# Minibinder changes against a Methanospirillum transcriptional regulator

Target, a Methanospirillum transcriptional regulator (possibly one domain of it): MRKDDFLEIIHATADLNSQTVSLIRIMILWALNDVSPDGVTARHLKGALQVHEGSLYSNLDALERMGYIQSQMTRFESKEIKMYTITPAGLEEWKKLSRWFQMITRCHEDGQ

Starting minibinder, 78 residues: SPLEPIKEFAKMLIEVVKDVSSGEDGKELVKALKKFIKEVEKAIKKGKEDSPQTIVKLLFKVYILFKKVLKFLKENEQ

Computed backbone of the complex, before any changes:
């Protein structure tokens, strides 16, 4: 690894919000980025990520408190359902995480 | 495969730690990095190079280890 690349990785690492760097939180941000600007329910996230409900809700709440995701009540077939979407701040943080991942893997896919 | 670069990054971190100090904290950190490298090698042998869950898991682990290396470097700054 080149010396300049290592310094860039250090700076990129310091720029991340360390509280987003967990398996569950990264996977939540990734999933919500994939469907943005649409939203998903917690039930859909639970199935897609195969996580326990308590862990999922705890991490959703934390990301919402950070301002990276938001929830909205949506009416569907006479039932109110909570939908989660990624916010502009969350999209920006996901871009930092994604760039960091590319630096670590030294993604060799041209145009990536 | 993103797993080979992750392994090489961990190997470079071992060199960085050894260049700074060989104290007890440095030895424990090198041991953790070597264990992580074995985990990456196992994932490669099992053909899990394309598994997003495996990639994110290993990236998360190397992030944690890298943060420990940075803390170690700061603490060993004279």
């Amino acid at each position: 690894m080149r010396k300049d690349d290592f310094l860039e990785i250090i700076h990129a690492t310091a720029d991340l919000n360390s509280q987003t760097v967990s398996l569950i939180r990264i996977m939540i941000l990734w999933a919500l980025n994939d469907v943005s600007p649409d939203g998903v329910t917690a039930r859909h996230l639970k199935g897609a990520l195969q996580v326990h409900e308590g862990s999922l809700y705890s991490n959703l709440d934390a990301l919402e408190r950070m301002g990276y995701i938001q929830s909205q009540m949506t009416r569907f077939e006479s039932k109110e359902i909570k939908m989660y979407t990624i916010t502009p701040a969350g999209l920006e943080e996901w871009k930092k995480l994604s760039r960091w991942f590319q630096m670590i893997t030294r993604c060799h896919e041209d145009g990536q | 495969s993103p797993l080979e670069p992750i392994k090489e990054f961990a190997k470079m971190l071992i060199e960085v730690v050894k260049d700074v100090s060989s104290g007890e904290d440095g030895k424990e950190l090198v041991k953790a990095l070597k264990k992580f490298i074995k985990e990456v090698e196992k994932a490669i042998k099992k053909g899990k190079e394309d598994s997003p869950q495996t990639i994110v898991k290993l990236l998360f682990k190397v992030y944690i280890l890298f943060k420990k290396v940075l803390k170690f470097l700061k603490e060993n700054e004279q």

The site on the target is largely hydrophobic. Its helices contribute F6, I9, I10, T13, S18, L23, I26, M27, W30, W100, F101, I104 and T105, and its loops contribute M1, L16, V21, S22 and R106. The binder meets this surface with helices 1 and 3.

Every binding call here is a prediction from a modelled interface, with structures and outcomes alike computed rather than measured. Each mutant is compared with the parent, meaning the best design up to that point.

## Y63F

Binder Y63, on helix 3, lies against target T13, L16, S18, V21 and W100. For the mutant carrying Y63F, predicted association with the target is strongly disfavored relative to the parent.

The model finds no reliable placement for this mutant, so there are no new contacts to read. Phenylalanine keeps the ring and loses only the hydroxyl. That group may suit a pocket that includes polar T13 and S18, although no specific hydrogen bond is evident.

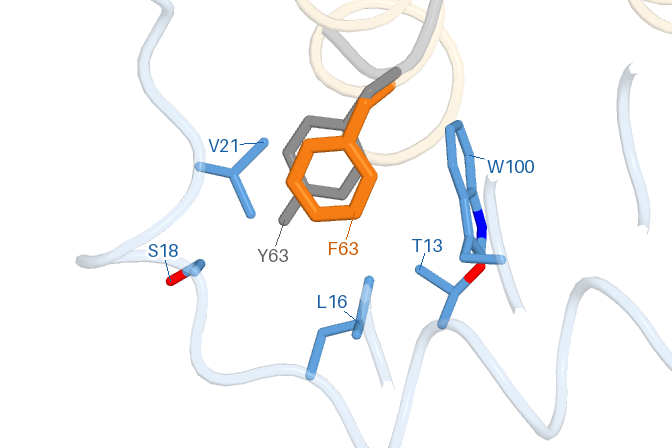
Y63F beside target T13, L16, S18, V21 and W100, with the old side chain in gray, the new one in orange and target residues in blue. These views use one predicted model apiece and draw its polar contacts as dashes; the text follows the consensus of the predictions, so the two can differ.

## F9L

Binder F9, on helix 1, rests on target M1, I9 and I104. With F9L, the predicted binding call is much weaker than for the parent.

No dependable complex emerges. Leucine is hydrophobic but smaller and not flat, and it probably cannot span these residues from opposite ends of the target sequence as the ring does.

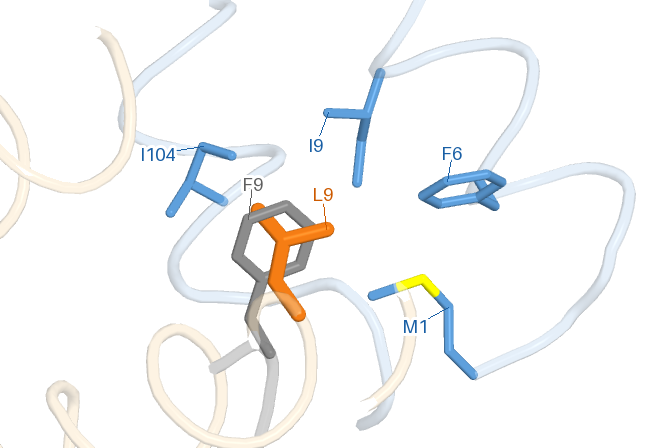
F9L with target M1, F6, I9 and I104.

## F9M

Methionine now replaces the same binder ring, which contacts target M1, I9 and I104. Applied to the parent, F9M is predicted to disfavor binding heavily.

The binding mode is again uncertain. Methionine has reach and flexibility but no broad, rigid face. Taken with leucine, this suggests that hydrophobicity alone is not enough at position 9.

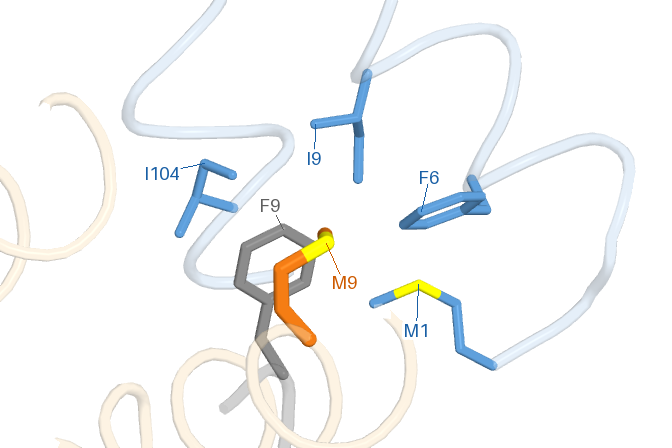
F9M with target M1, F6, I9 and I104.

## L13I and Y63F

Binder L13, on helix 1, touches target F6, while binder Y63 sits among target T13, L16, S18, V21 and W100. What L13I and Y63F do together, in the prediction, is sharply reduce binding.

The mutant cannot be placed with confidence. Y63F has that effect alone, so the result says little about isoleucine at position 13, except that it does not rescue the complex.

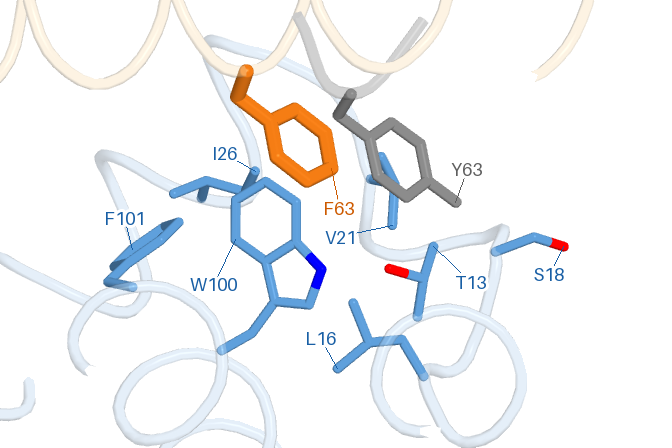
Y63F in the double mutant, with target T13, L16, S18, V21, I26, W100 and F101.

## Y63S

This change puts a small polar residue in place of binder Y63, the neighbor of target T13, L16, S18, V21 and W100. Our calculations indicate that Y63S greatly disfavors complex formation.

No trustworthy arrangement is found. Serine has a hydroxyl, but holds it close to the backbone and would leave the ring's space empty. The pocket seems to need the ring and its polar tip together.

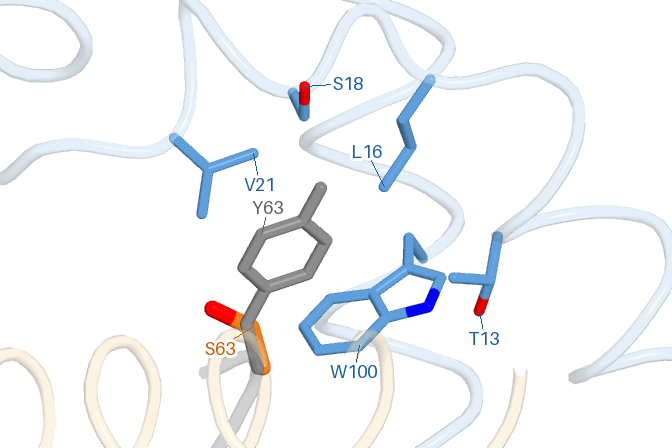
Y63S with target T13, L16, S18, V21 and W100.

## P5E and L59F

Binder P5, early in helix 1, contacts target T105, and binder L59, on helix 3, contacts target F101 and I104. The predicted verdict on P5E with L59F is a large loss.

The model does not settle on a complex. Glutamate brings charge to a packing position, and phenylalanine may crowd target F101 and I104. Either could be responsible, since neither is tested alone.

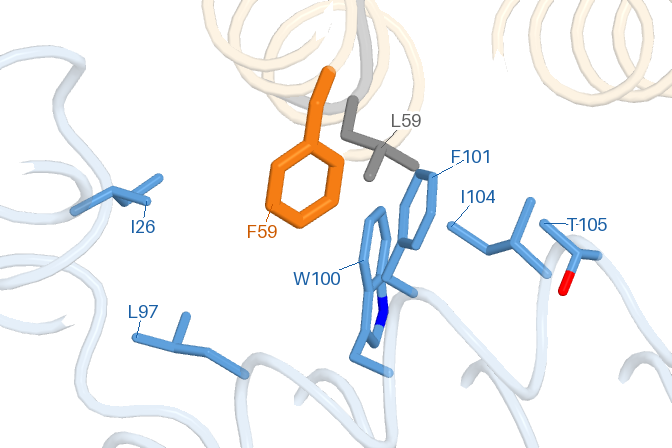
L59F in the double mutant, with target I26, L97, W100, F101, I104 and T105.

## M12V

Binder M12, on helix 1, reaches target M1 and F6. For the M12V mutant, predicted association with the target is about on par with the parent.

The shorter valine keeps target M1 and loses F6. That contact appears dispensable, perhaps because other binder residues also cover F6. The parent retains M12.

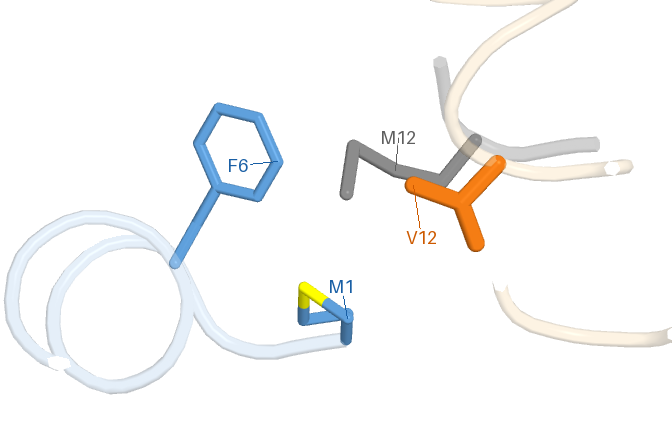
M12V with target M1 and F6.

## Q53V

Binder Q53, near the start of helix 3, has no consistent contact with the target. With Q53V, the predicted binding call improves on the parent.

Valine brushes target L23 and M27. A small nonpolar side chain probably suits the rim of this hydrophobic patch better than a flexible amide, extending the surface that binder V56 already covers. Q53V is carried forward into the new parent.

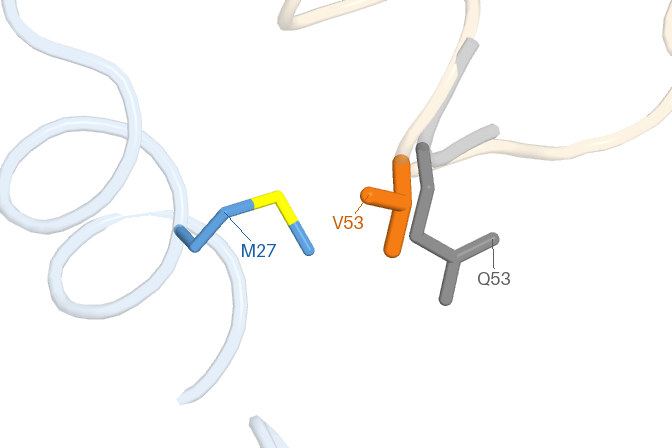
Q53V with target M27.

## E8N

Binder E8, on helix 1, makes no lasting contact with the target. Applied to the parent, E8N is predicted to disfavor binding.

Asparagine does not engage the target either. Elsewhere, binder L13 regains its starting contact with target F6, which does not explain a loss. Asparagine is a poorer helix former than glutamate and removes a charge, so the cost may be indirect. E8 stays.

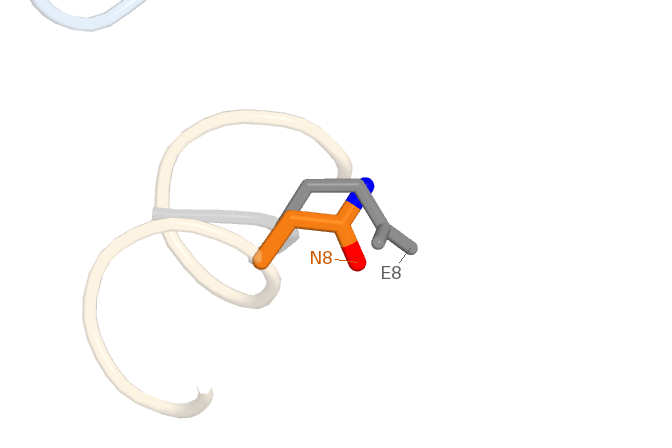
E8N, with no target residue close enough to be drawn.

## V56T

Binder V56, on helix 3, nestles among target L23, I26, M27 and W30. What V56T is expected to do is reduce binding drastically.

The mutant has no convincing docked position. Threonine is nearly the shape of valine, with a hydroxyl in place of a methyl. The likely problem is the cost of burying that polar group among nonpolar side chains.

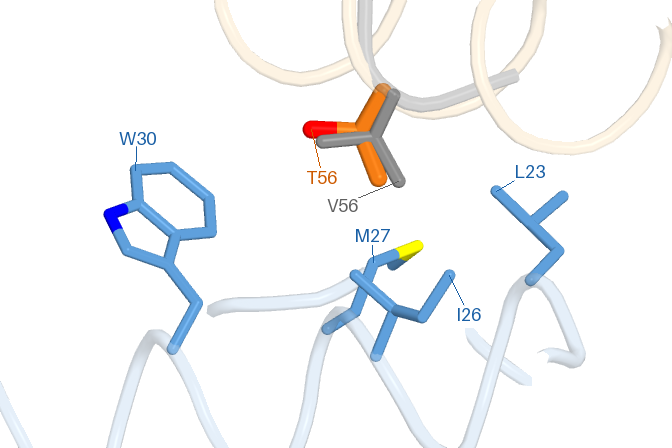
V56T with target L23, I26, M27 and W30.

## P2N

Binder P2, at the start of helix 1, leans on target T105. Our calculations indicate that P2N disfavors complex formation.

Asparagine only grazes T105. Proline's compact ring probably gives a better packing surface, and it may also steady the start of the helix. The parent keeps P2.

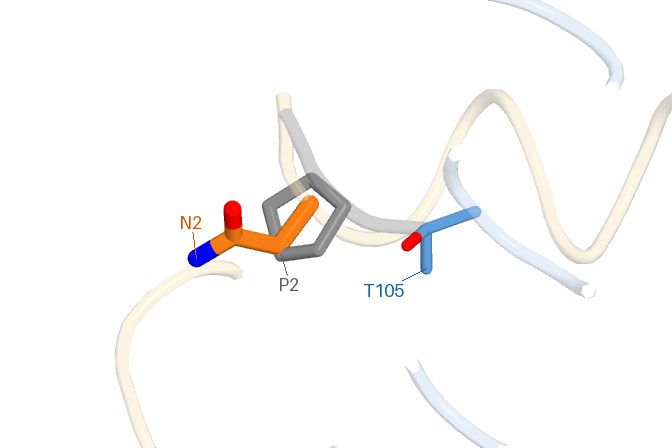
P2N with target T105.

## F66M

Binder F66, on helix 3, covers target F6, I9, I10 and T13. For F66M, the computed verdict is a large loss.

Methionine keeps target I10 and T13 and reaches W100, but lets go of F6 and I9. Elsewhere, binder I6 gains target I104, and binder F9 and L13 gain target F6. These additions apparently cannot replace a broad ring lying across the target helix, so a mutant can pick up contacts and still fare worse.

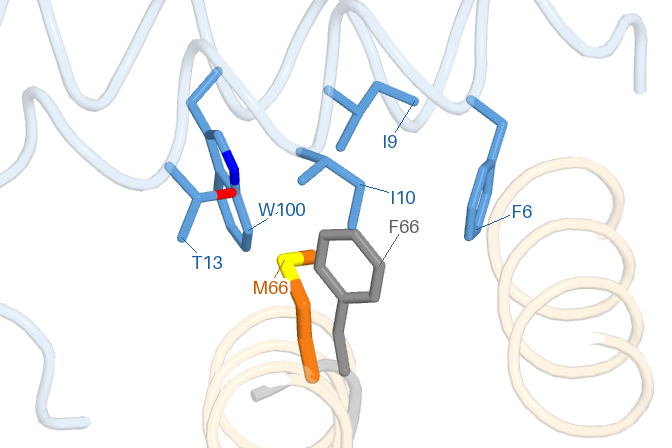
F66M with target F6, I9, I10, T13 and W100.

## F9V and Y63R

Binder F9 contacts target M1, I9 and I104, and binder Y63 contacts target T13, L16, S18, V21 and W100. For the mutant carrying F9V and Y63R, predicted association is far less favorable than for the parent.

No reliable complex is modelled. Valine is much smaller than phenylalanine, and arginine brings charge to a partly hydrophobic pocket. The result agrees with the earlier changes at both positions, but the two effects cannot be separated.

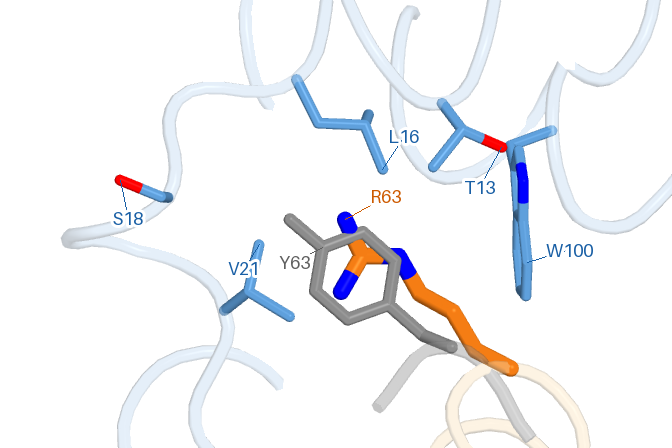
Y63R in the double mutant, with target T13, L16, S18, V21 and W100.

## D19E and L70I

Binder D19, on helix 1, has no regular target partner, while binder L70, on helix 3, touches target I10. With D19E and L70I together, the predicted binding call is better than for the parent.

E19 also stays off the target. I70 keeps target I10 and adds T13, and binder L13 and L73 gain contact with target F6. Isoleucine's branching may fit this surface better, and glutamate may stabilize helix 1, but neither can take sole credit. Both changes join the parent.

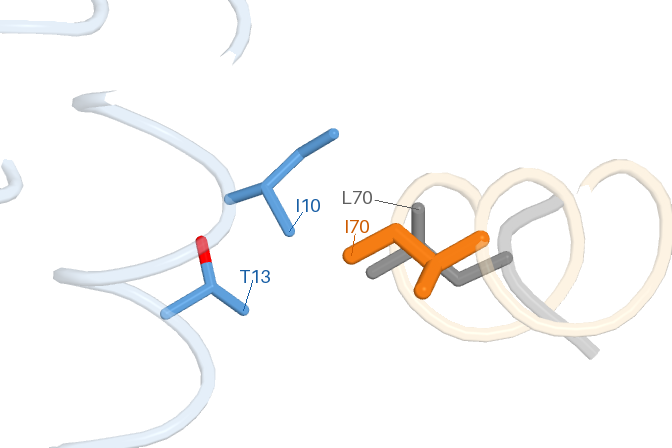
L70I in the double mutant, with target I10 and T13.

## F9Y and L59M

Binder F9 rests on target M1, I9 and I104, and in the current parent binder L59 contacts target W100 and F101. Applied together, F9Y and L59M are predicted to disfavor binding strongly.

Y9 keeps the old contacts, adds target F6 and forms a hydrogen bond to the backbone of target M103. M59 keeps target F101 and trades W100 for I104. Binder P5 gains target R106, and binder F60 gains target L23 and I26. However, binder P52 loses target W30, and binder V56 loses target L23 and I26.

The binder appears to shift, loosening the start of helix 3 in a way that the new hydrogen bond does not offset. Either change could drive this, and neither is kept.

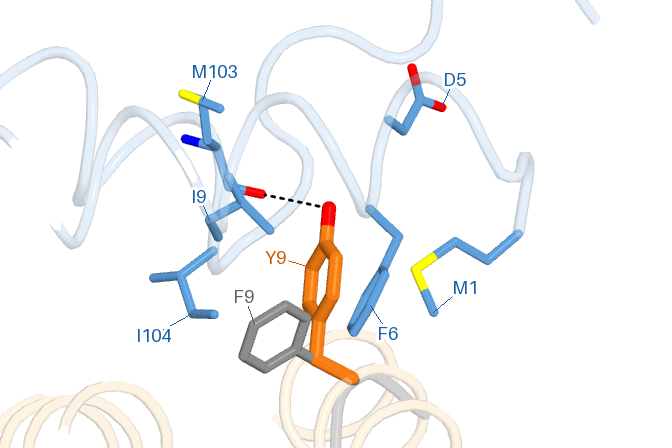
F9Y, with the old binder laid onto the new pose, beside target M1, D5, F6, I9, M103 and I104.

## F60V

Binder F60, on helix 3, lies against the target loop residues V21 and S22. What F60V does, according to the model, is boost binding.

Valine contacts the same residues, so the contacts alone do not explain the gain. The ring may be bulkier than this loop needs, with a compact side chain letting the helix seat more comfortably. F60V is carried forward.

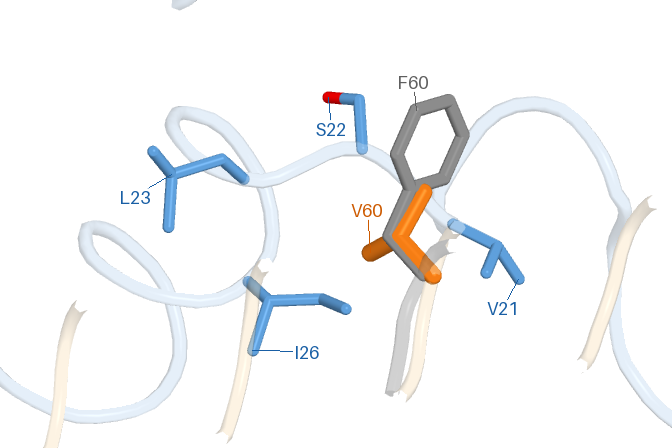
F60V with target V21, S22, L23 and I26.

## K57Y

Binder K57, on helix 3, makes only glancing contact with target L23. Our calculations indicate that K57Y is roughly neutral toward complex formation.

Tyrosine likewise just skims L23. The position probably lies too far out on the rim for a ring to add useful packing. K57 stays.

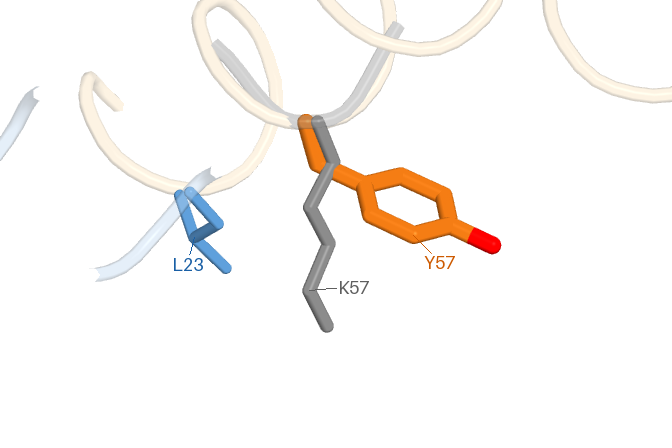
K57Y with target L23.

## Resulting design

The best design carries D19E, Q53V, F60V and L70I. Its modelled interface is confident, and it is predicted to bind far better than the starting design.

Final sequence: SPLEPIKEFAKMLIEVVKEVSSGEDGKELVKALKKFIKEVEKAIKKGKEDSPVTIVKLLVKVYILFKKVIKFLKENEQ

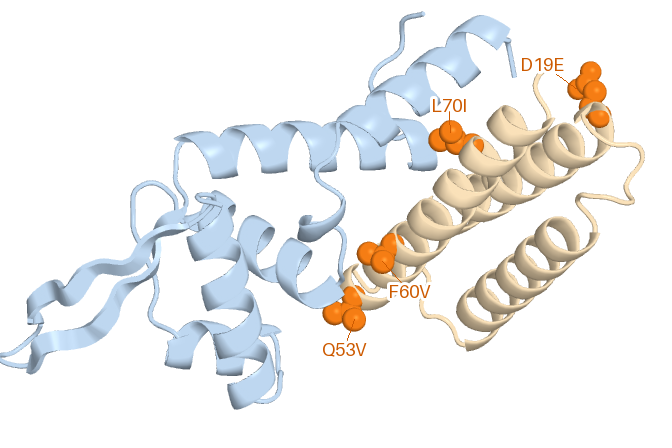
The whole final complex, with the target in pale blue, the binder in pale orange and side chains that differ from the start as orange spheres.

## What this target wants from a binder

The predictions favor a hydrophobic face built on binder F9, V56, Y63 and F66. Phenylalanine is preferred at 9, against target M1, I9 and I104, and at 66, against target F6, I9, I10 and T13. Position 63 appears to need both the ring and the hydroxyl of tyrosine. Position 56 calls for a fully nonpolar side chain among target L23, I26, M27 and W30.

Around this core, the models favor compact nonpolar residues: P2 on target T105, V53 by target L23, and V60 on target V21 and S22. I70 is favored in combination with E19. Leucine remains the supported choice at 59, though its replacements appear only in double mutants. Positions 12 and 57 accept the alternatives tried, with no predicted gain.

The changes predicted to hurt, and so best avoided, are removing the rings at 9, 63 or 66, dropping the hydroxyl at 63, adding one at 56, and placing asparagine at 2 or 8. An extra contact or hydrogen bond is a poor guide when the core packing loosens to make it.